The target is an HTH domain protein from the Terrabacteria group, possibly a single domain of it: MNVGLNKTEKKVIELLIENPSMTSIELSEKIGVTKRTIERAFKSLQEKEMIERIGSKRDVNWIVAR

The starting antibody Fv, numbered sequentially along each chain, is: VH: QVQLQQSGPELVRPGVSVKISCKGSGYTFTYHSMHWVKQSHAKSLEWIGVFIIRYDRANYNQKFKGRATMTVDKSSSTAYMELARLTSEDSAIYYCARVVLGGSGGTGLGYWGQGTSVTVSS VL: DIVLTQSPASLAVSLGQRATISCRASESLYLDGENYLNWFQQKPGQPPKLLISAASYLASGVPARFIGSGSGTDFSLNIHPVEEDDTAMYFCQQDYELPYTFGGGTKLEIK

In silico complex, binder last:
């Protein structure tokens, strides 16, 4: 479903807009889901062209699309 | 169909600057970053940097910082890379590239411009 | 910077046989279940073409005879069976940390 972002995906987007450098661990703690759930959300959001990863684990920045 | 169209070949003298363009089409330009890559001698690939278009921010390979300047014109969906104070060692093919997002295959630099040849001769 | 060392620098392989290209990283490229190592093919006069991302995931339109494997610091690209169209340069590239870096390349020829 093209327009459907699940609850976790929506929260990930909101948090990345505020802080593009958040890690999967930080997001899992703030949202209250497992790190694996965040990593699945990252993959899904990238497939939907909502985010793009820039840099490594030490310099991660996410581009959030509108 | 994502396309990256680069400006044509440059033949220049040492000491000048060159500015290469890369026009993106077939996608929303501001939703993606633009990478720049140098290839000298047909084998040696070097990452110059990435421009994060949404945030108007550049991350440079330290080797090129101070000589390379990446910019964009959002209204024309065109990225630019300018290289200053050219020497013969800057003779190379310069590419713009964009990450392919998604599918089950992960991400990587999957969209490339055709390359811009820069020749620096005395 | 992370150094990627490819070997061999060149190889010639008979049609239908197996070509193996290795890439060794100076640091582990593994994080949170993923290896940040990509493979590219480049033919003369063309830009690099992404073959494999995340060590083993085929890019769109790439035939299954290209097999990426490995983890951490040691990676390989296997091509089996080798076809005439595979004559090219092959590069590994890491996107684990900035600056992104490339291996020195491996030239594959079909004899």
């Amino acid at each position: 479903m093209n327009v459907g972002l699940n609850k976790t995906e929506k929260k990930v987007i909101e948090l990345l807009i505020e802080n593009p450098s958040m890690t999967s661990i930080e997001l899992s703690e703030k949202i209250g889901v497992t790190k694996r759930t965040i990593e699945r959300a990252f993959k899904s959001l990238q497939e939907k062209e909502m985010i793009e990863r820039i840099g490594s684990k030490r310099d991660v920045n996410w581009i959030v699309a509108r | 169909q994502v396309q990256l169209q680069q400006s044509g070949p440059e033949l220049v003298r040492p000491g000048v600057s060159v500015k290469i363009s890369c026009k993106g089409s077939g996608y929303t330009f501001t939703y993606h970053s633009m990478h720049w890559v140098k290839q000298s001698h047909a084998k040696s690939l070097e990452w110059i940097g990435v421009f994060i278009i949404r945030y108007d921010r550049a991350n440079y390979n330290q080797k090129f910082k101070g000589r390379a300047t990446m910019t964009v014109d959002k209204s024309s969906s065109t990225a630019y890379m300018e290289l200053a104070r050219l020497t013969s060692e800057d003779s190379a093919i310069y590419y713009c590239a964009r990450v392919v997002l998604g599918g089950s295959g992960g991400t990587g630099l999957g969209y490339w411009g055709q390359g811009t040849s820069v020749t620096v001769s005395s | 910077d992370i150094v990627l060392t490819q070997s061999p620098a060149s190889l010639a392989v008979s049609l239908g046989q197996r070509a193996t290209i290795s890439c060794r990283a100076s640091e582990s490229l593994y994080l949170d279940g993923e290896n940040y190592l990509n493979w590219f093919q480049q033919k003369p006069g063309q830009p690099p073409k992404l073959l494999i991302s995340a060590a083993s995931y085929l890019a769109s339109g790439v035939p299954a005879r290209f097999i990426g494997s490995g983890s951490g610091t040691d990676f390989s690209l296997n091509i089996h069976p080798v076809e005439e169209d595979d004559t090219a340069m092959y590069f590994c590239q890491q996107d684990y940390e900035l600056p992104y870096t490339f291996g020195g390349g491996t030239k594959l020829e079909i004899k």

All structures and outcomes here are computed, not measured, with each effect judged by comparing predicted interfaces.

## Variant 1: VL 100

Q: What does VL p.Tyr100Arg do to the starting design?

A: It ranks worse, so the starting design remains the parent, the best so far. VL Tyr100, in CDR-L3, hydrogen-bonds to the backbone of target Gly55. Arginine can also donate hydrogen bonds, but its flexible, charged side chain may be a poor substitute for a hydroxyl held on a rigid ring. The variant cannot be placed reliably on the target, so its contacts are unknown.

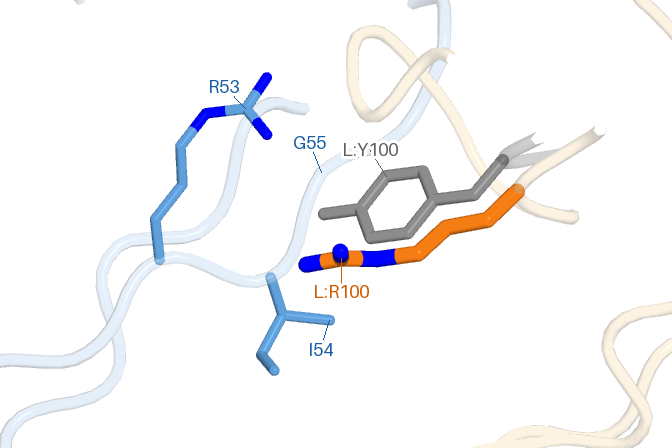
VL p.Tyr100Arg near target Arg53, Ile54 and Gly55, with the old side chain gray, the new one orange and target residues blue. Each close-up shows one of several predicted models, with close polar atoms joined by dashes; the text follows the consensus of the predictions, so the two can differ.

## Variant 2: VH 31 and 57

Q: How do VH p.Tyr31Lys and VH p.Arg57Lys fare together?

A: Computed binding is about level, and the parent stays. In CDR-H1, Lys31 rests against target Ala65 and Arg66 as tyrosine did, suggesting that a ring is not essential there. In CDR-H2, Lys57 only grazes target Asn61, to which arginine was hydrogen-bonded.

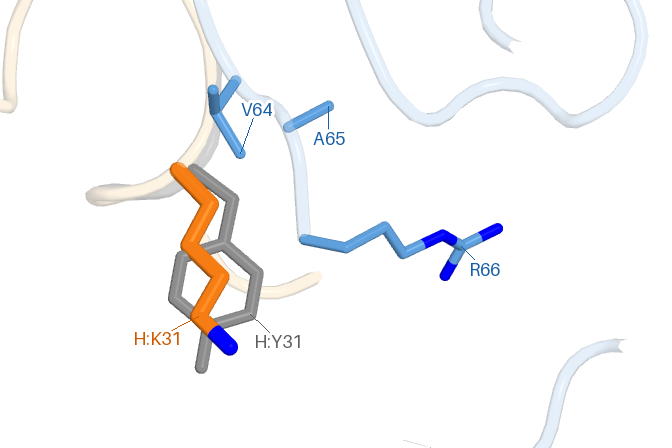
VH p.Tyr31Lys near target Val64, Ala65 and Arg66, with the old binder laid onto the new pose.

## Variant 3: VH 50 and 102

Q: What follows from VH p.Val50Thr with VH p.Gly102Glu?

A: Predicted affinity decreases, no dependable pose emerges, and the pair is dropped. In the parent, VH Val50 of CDR-H2 packs against target Ile54, while VH Gly102 of CDR-H3 brushes target Gln46 and Glu47. Threonine may make a greasy contact too polar, or glutamate may be repelled by Glu47. The two effects cannot be separated.

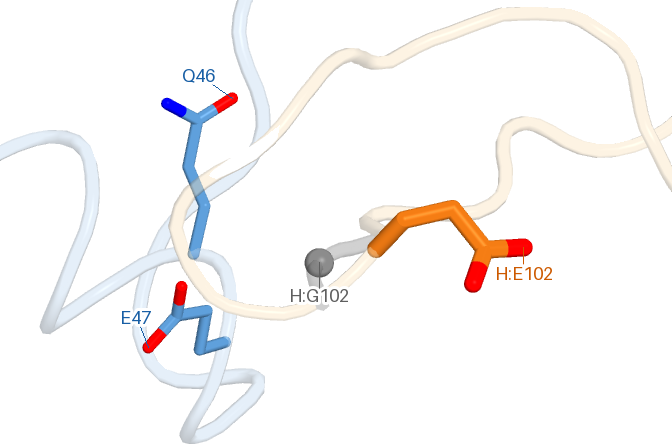
VH p.Gly102Glu near target Gln46 and Glu47, with the variant laid onto the earlier design's pose.

## Variant 4: VL 34 and 96

Q: And VL p.Glu34Ser combined with VL p.Tyr96Val?

A: This variant is predicted to bind more tightly and becomes the parent. In CDR-L1, Glu34 had no stable contact, whereas serine lightly touches target Lys43 and Gln46. In CDR-L3, Tyr96 made backbone hydrogen bonds with target Ser56; valine instead bonds through its backbone to target Arg53 and packs against Lys57.

VL Asp32 also gains contacts with target Ser24 and Phe42, although VL Glu97 loses its salt bridge to target Arg58. Smaller side chains may let both loops settle closer, but this pair alone cannot tell us which replacement matters.

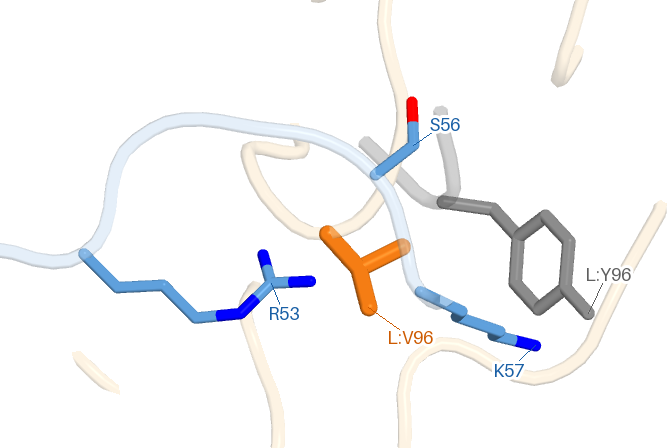
VL p.Tyr96Val near target Arg53, Ser56 and Lys57.

## Variant 5: VH 102 and VL 33

Q: What happens when two glycines change, through VH p.Gly102Ser and VL p.Gly33Ala?

A: The ranking hardly moves, and neither is kept. VH Gly102 pairs backbone to backbone with target Glu49, and serine still bonds to that residue through its main chain. VL Ala33 forms a backbone hydrogen bond to target Lys43, which glycine only skimmed. Both loops seem to have room for a small side chain.

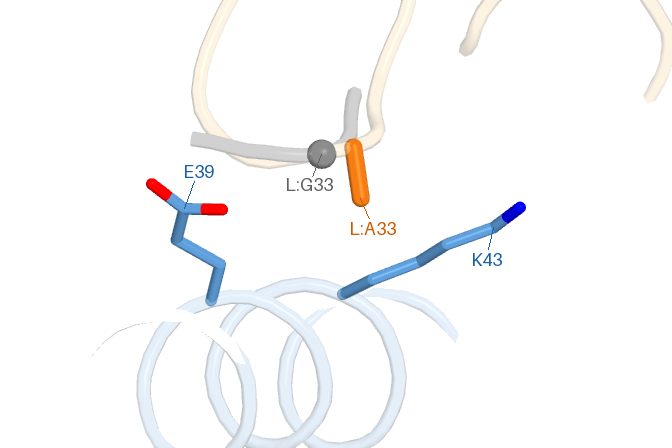
VL p.Gly33Ala near target Glu39 and Lys43.

## Variant 6: VL 98

Q: How does the design respond to VL p.Leu98Phe?

A: Computed binding goes up, making this the new parent. VL Leu98 lay against target Gly55 and made a backbone hydrogen bond to Ser56. Phenylalanine lacks that bond in this model but covers both Gly55 and Ile54. Glycine leaves the strand's backbone exposed, and a flat ring plausibly suits that surface while reaching the hydrophobic isoleucine next door.

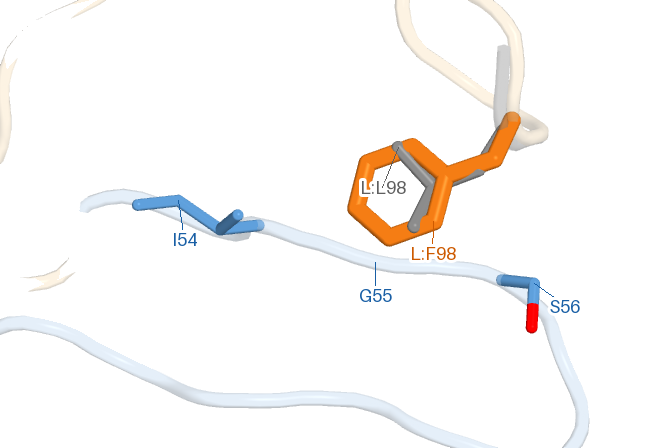
VL p.Leu98Phe near target Ile54, Gly55 and Ser56.

## Variant 7: VL 34

Q: Does VL p.Ser34Val make a difference?

A: Predicted affinity is essentially unchanged, so serine stays. Valine packs against target Lys43, where serine made only glancing contact, and VL Asp32 gains a salt bridge to target Lys35. Meanwhile, VH Leu101 loses contact with target Glu49. A new contact need not bring a net gain.

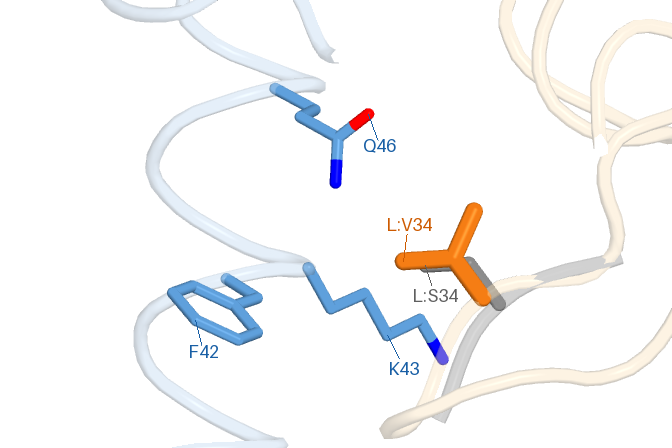
VL p.Ser34Val near target Phe42, Lys43 and Gln46.

## Variant 8: VH 105 and VL 98

Q: Where do VH p.Gly105Leu and VL p.Phe98Asn leave the design?

A: It is predicted to bind more weakly, and the parent stands. VL Asn98 makes a backbone hydrogen bond to target Ser56 but gives up the ring's packing on Ile54 and Gly55. In CDR-H3, Leu105 loses glycine's backbone bond to target Glu49 and scarcely reaches Glu47. VH Leu101 also lets go of target Ile51 and Ile63. Either replacement could be responsible.

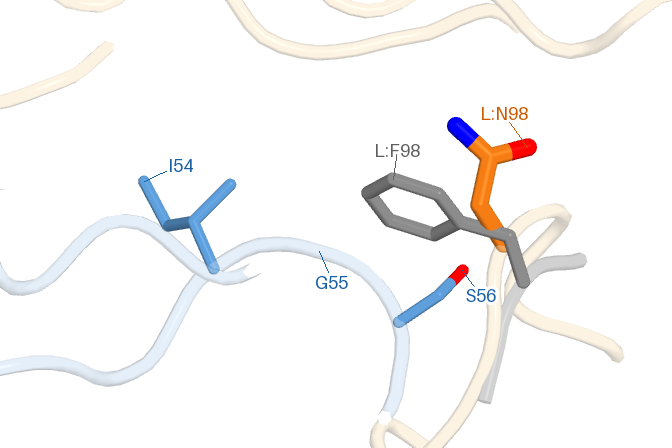
VL p.Phe98Asn near target Ile54, Gly55 and Ser56.

## Variant 9: VH 106

Q: What is the effect of VH p.Gly106Gln?

A: Computed binding goes down, and glycine is retained. Its backbone hydrogen-bonded to target Glu49, whereas glutamine finds no lasting partner. VH Leu101 also loses target Ile51, Ile63 and Ala65. Glycine can adopt backbone angles that other residues resist, so the replacement probably reshapes CDR-H3, with consequences five residues away.

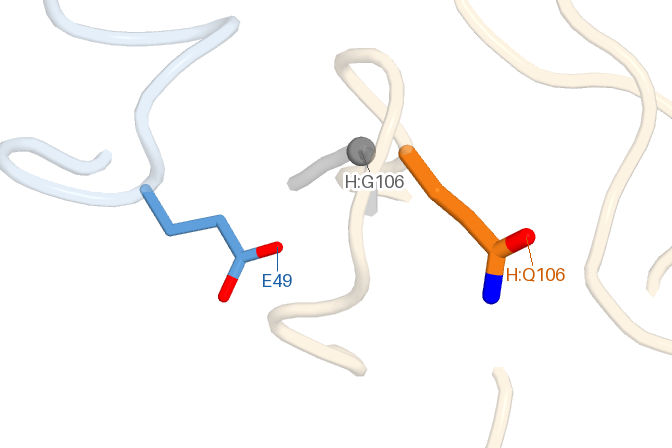
VH p.Gly106Gln near target Glu49.

## Variant 10: VL 31

Q: What about VL p.Leu31Phe?

A: It ranks better and takes over as the parent. In CDR-L1, leucine packed against target Lys57 alone, while phenylalanine contacts both Lys57 and Arg53. An aromatic face can lie along these long side chains and attract their positive charges, which may explain the gain. It comes despite VH Gly105 and Gly106 losing their bonds to target Glu49.

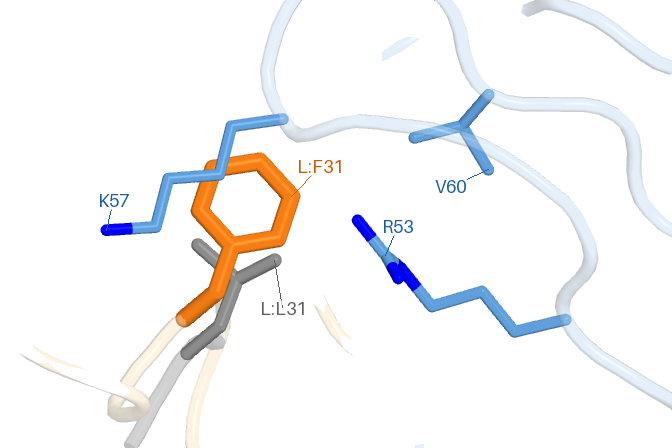
VL p.Leu31Phe near target Arg53, Lys57 and Val60.

## Variant 11: VH 103 and VL 34

Q: How does VH p.Gly103Lys perform alongside VL p.Ser34Gly?

A: The pair ranks worse and is set aside. Lysine might seem a natural partner for target Glu49, which VH Gly103 just touched, but it bonds through its backbone and forms no salt bridge. VL Gly34 loses serine's light contacts with target Lys43 and Gln46, and VH Ile52 loses target Ile63. Neither replacement can be singled out.

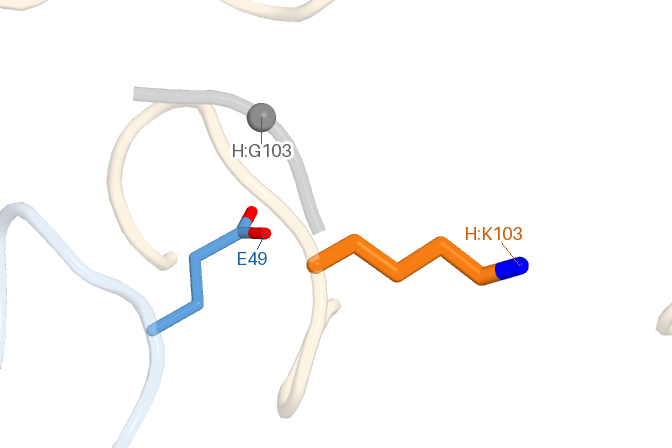
VH p.Gly103Lys near target Glu49, with the old binder laid onto the new pose.

## Variant 12: VH 102 and VL 98

Q: What comes of VH p.Gly102Asp with VL p.Phe98Leu?

A: The variant ranks about even, leaving the parent in place. VH Asp102 keeps the backbone bond to target Glu49 but brings a like charge close to it. VL Leu98 keeps target Gly55 and Ser56 and loses Ile54. Both look like costs, yet VH Gly105 and Gly106 regain their bonds to Glu49, which may compensate.

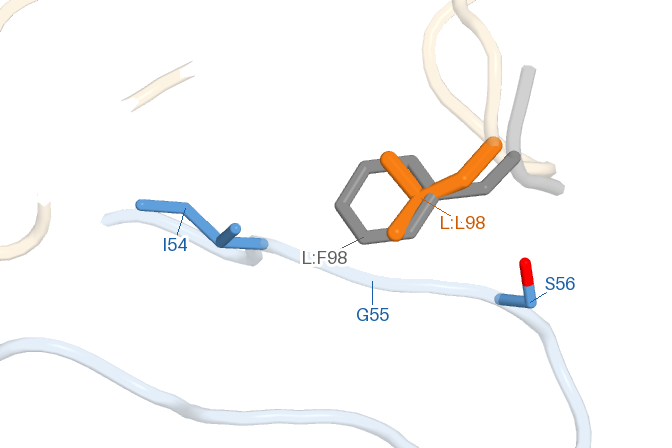
VL p.Phe98Leu near target Ile54, Gly55 and Ser56.

## Variant 13: VL 34

Q: What if VL p.Ser34Glu restores the starting residue?

A: Predicted affinity decreases, so serine remains. Both residues only skim target Lys43 and Gln46, and glutamate forms no salt bridge with the lysine. VL Ser28 loses a backbone bond to target Lys57, but the contacts otherwise explain little. Because this replacement stands alone, it suggests that serine contributed to the gain in variant 4.

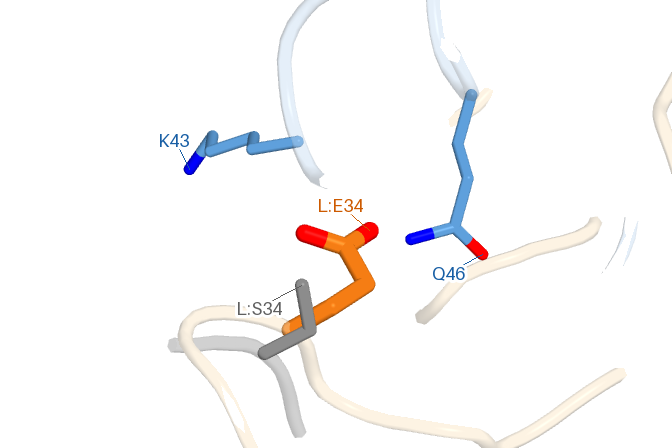
VL p.Ser34Glu near target Lys43 and Gln46.

## Variant 14: VH 57 and 99

Q: How do VH p.Arg57Lys and VH p.Val99Pro work out?

A: Computed binding goes up, and both enter the parent. VH Lys57 trades arginine's hydrogen bond with target Asn61 for a salt bridge with Asp59. VH Pro99 packs against target Glu52, as valine did, and may stiffen the base of CDR-H3. VH Tyr55 gains a bond to the backbone of target Trp62, while VH Ser33 loses one to Glu52.

The same lysine made no salt bridge in variant 2, where the ranking stayed level. Its role may depend on context, and the credit belongs to the pair.

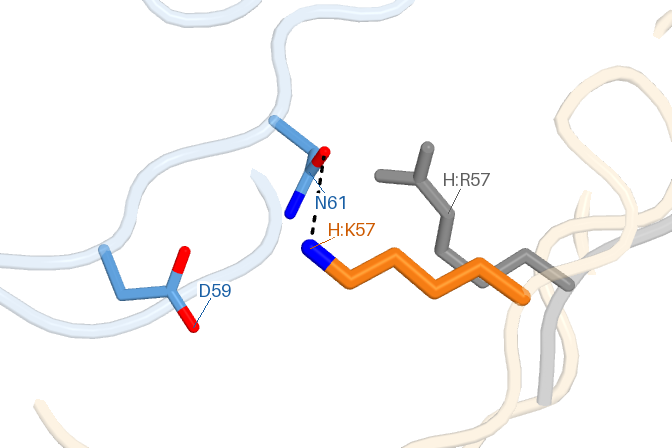
VH p.Arg57Lys near target Asp59 and Asn61.

## Variant 15: VL 96

Q: What does VL p.Val96Asp do between target Arg53 and Lys57?

A: It is predicted to bind far more weakly and is not kept. Valine bonds to Arg53 through its backbone and packs against Lys57. Aspartate looks complementary to both, but it may be costly to bury and would sit between VL Asp95 and Glu97, making three acids in a row. Without a trustworthy pose, this remains an inference.

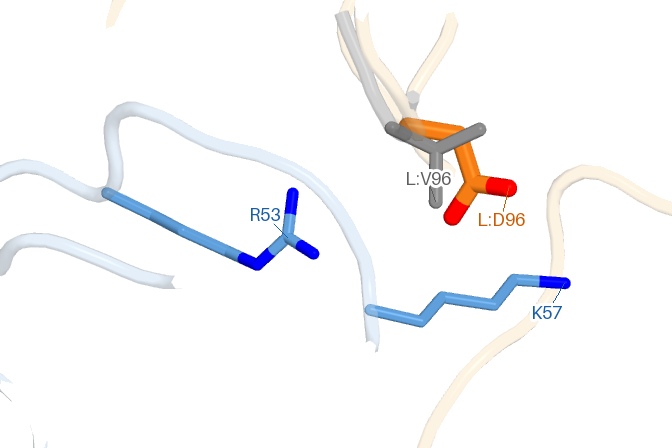
VL p.Val96Asp near target Arg53 and Lys57, with the variant laid onto the earlier design's pose.

## What the target asks for

Variant 14 is the best overall, ranking far better than the start, with a confidently predicted interface. It carries VH p.Arg57Lys and p.Val99Pro, plus VL p.Leu31Phe, p.Glu34Ser, p.Tyr96Val and p.Leu98Phe.

Its sequence is: VH: QVQLQQSGPELVRPGVSVKISCKGSGYTFTYHSMHWVKQSHAKSLEWIGVFIIRYDKANYNQKFKGRATMTVDKSSSTAYMELARLTSEDSAIYYCARPVLGGSGGTGLGYWGQGTSVTVSS VL: DIVLTQSPASLAVSLGQRATISCRASESLYFDGSNYLNWFQQKPGQPPKLLISAASYLASGVPARFIGSGSGTDFSLNIHPVEEDDTAMYFCQQDVEFPYTFGGGTKLEIK

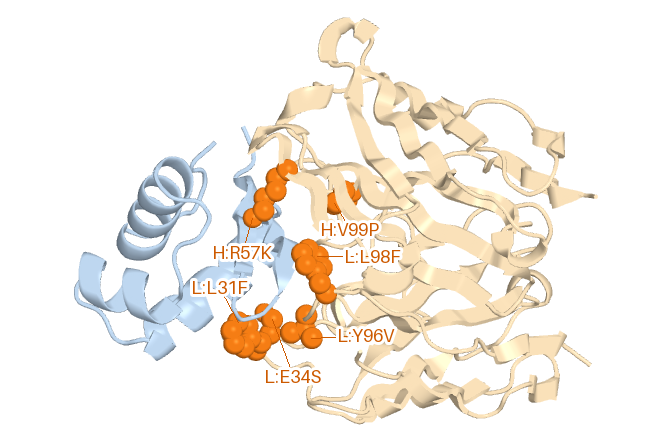
The final complex, with the target pale blue, the binder pale orange and side chains that differ from the start as orange spheres.

The predictions favor covering target Arg53 to Lys57 with aromatic and nonpolar side chains: phenylalanine at VL 31 and 98, and tyrosine at VL 100 to bond with the Gly55 backbone. They favor a small, uncharged side chain at VL 34. Valine at VL 96, and VH Lys57 with Pro99, also belong to the preferred design, though their gains come only in pairs.

In the final model, VH Val50, Ile52 and Leu101 supply hydrophobic packing across target Ile51, Ile54 and Ile63. VH residues 102 to 106 offer their backbone to target Glu49, with glycine favored at 106. Salt bridges join VL Asp32 to target Lys35 and VH Lys57 to target Asp59.

The predictions argue against arginine at VL 100, glutamate at VL 34, aspartate at VL 96 and, less certainly, long side chains in the glycine-rich stretch of CDR-H3. An opposite charge nearby on the target is not reason enough to add a charged residue.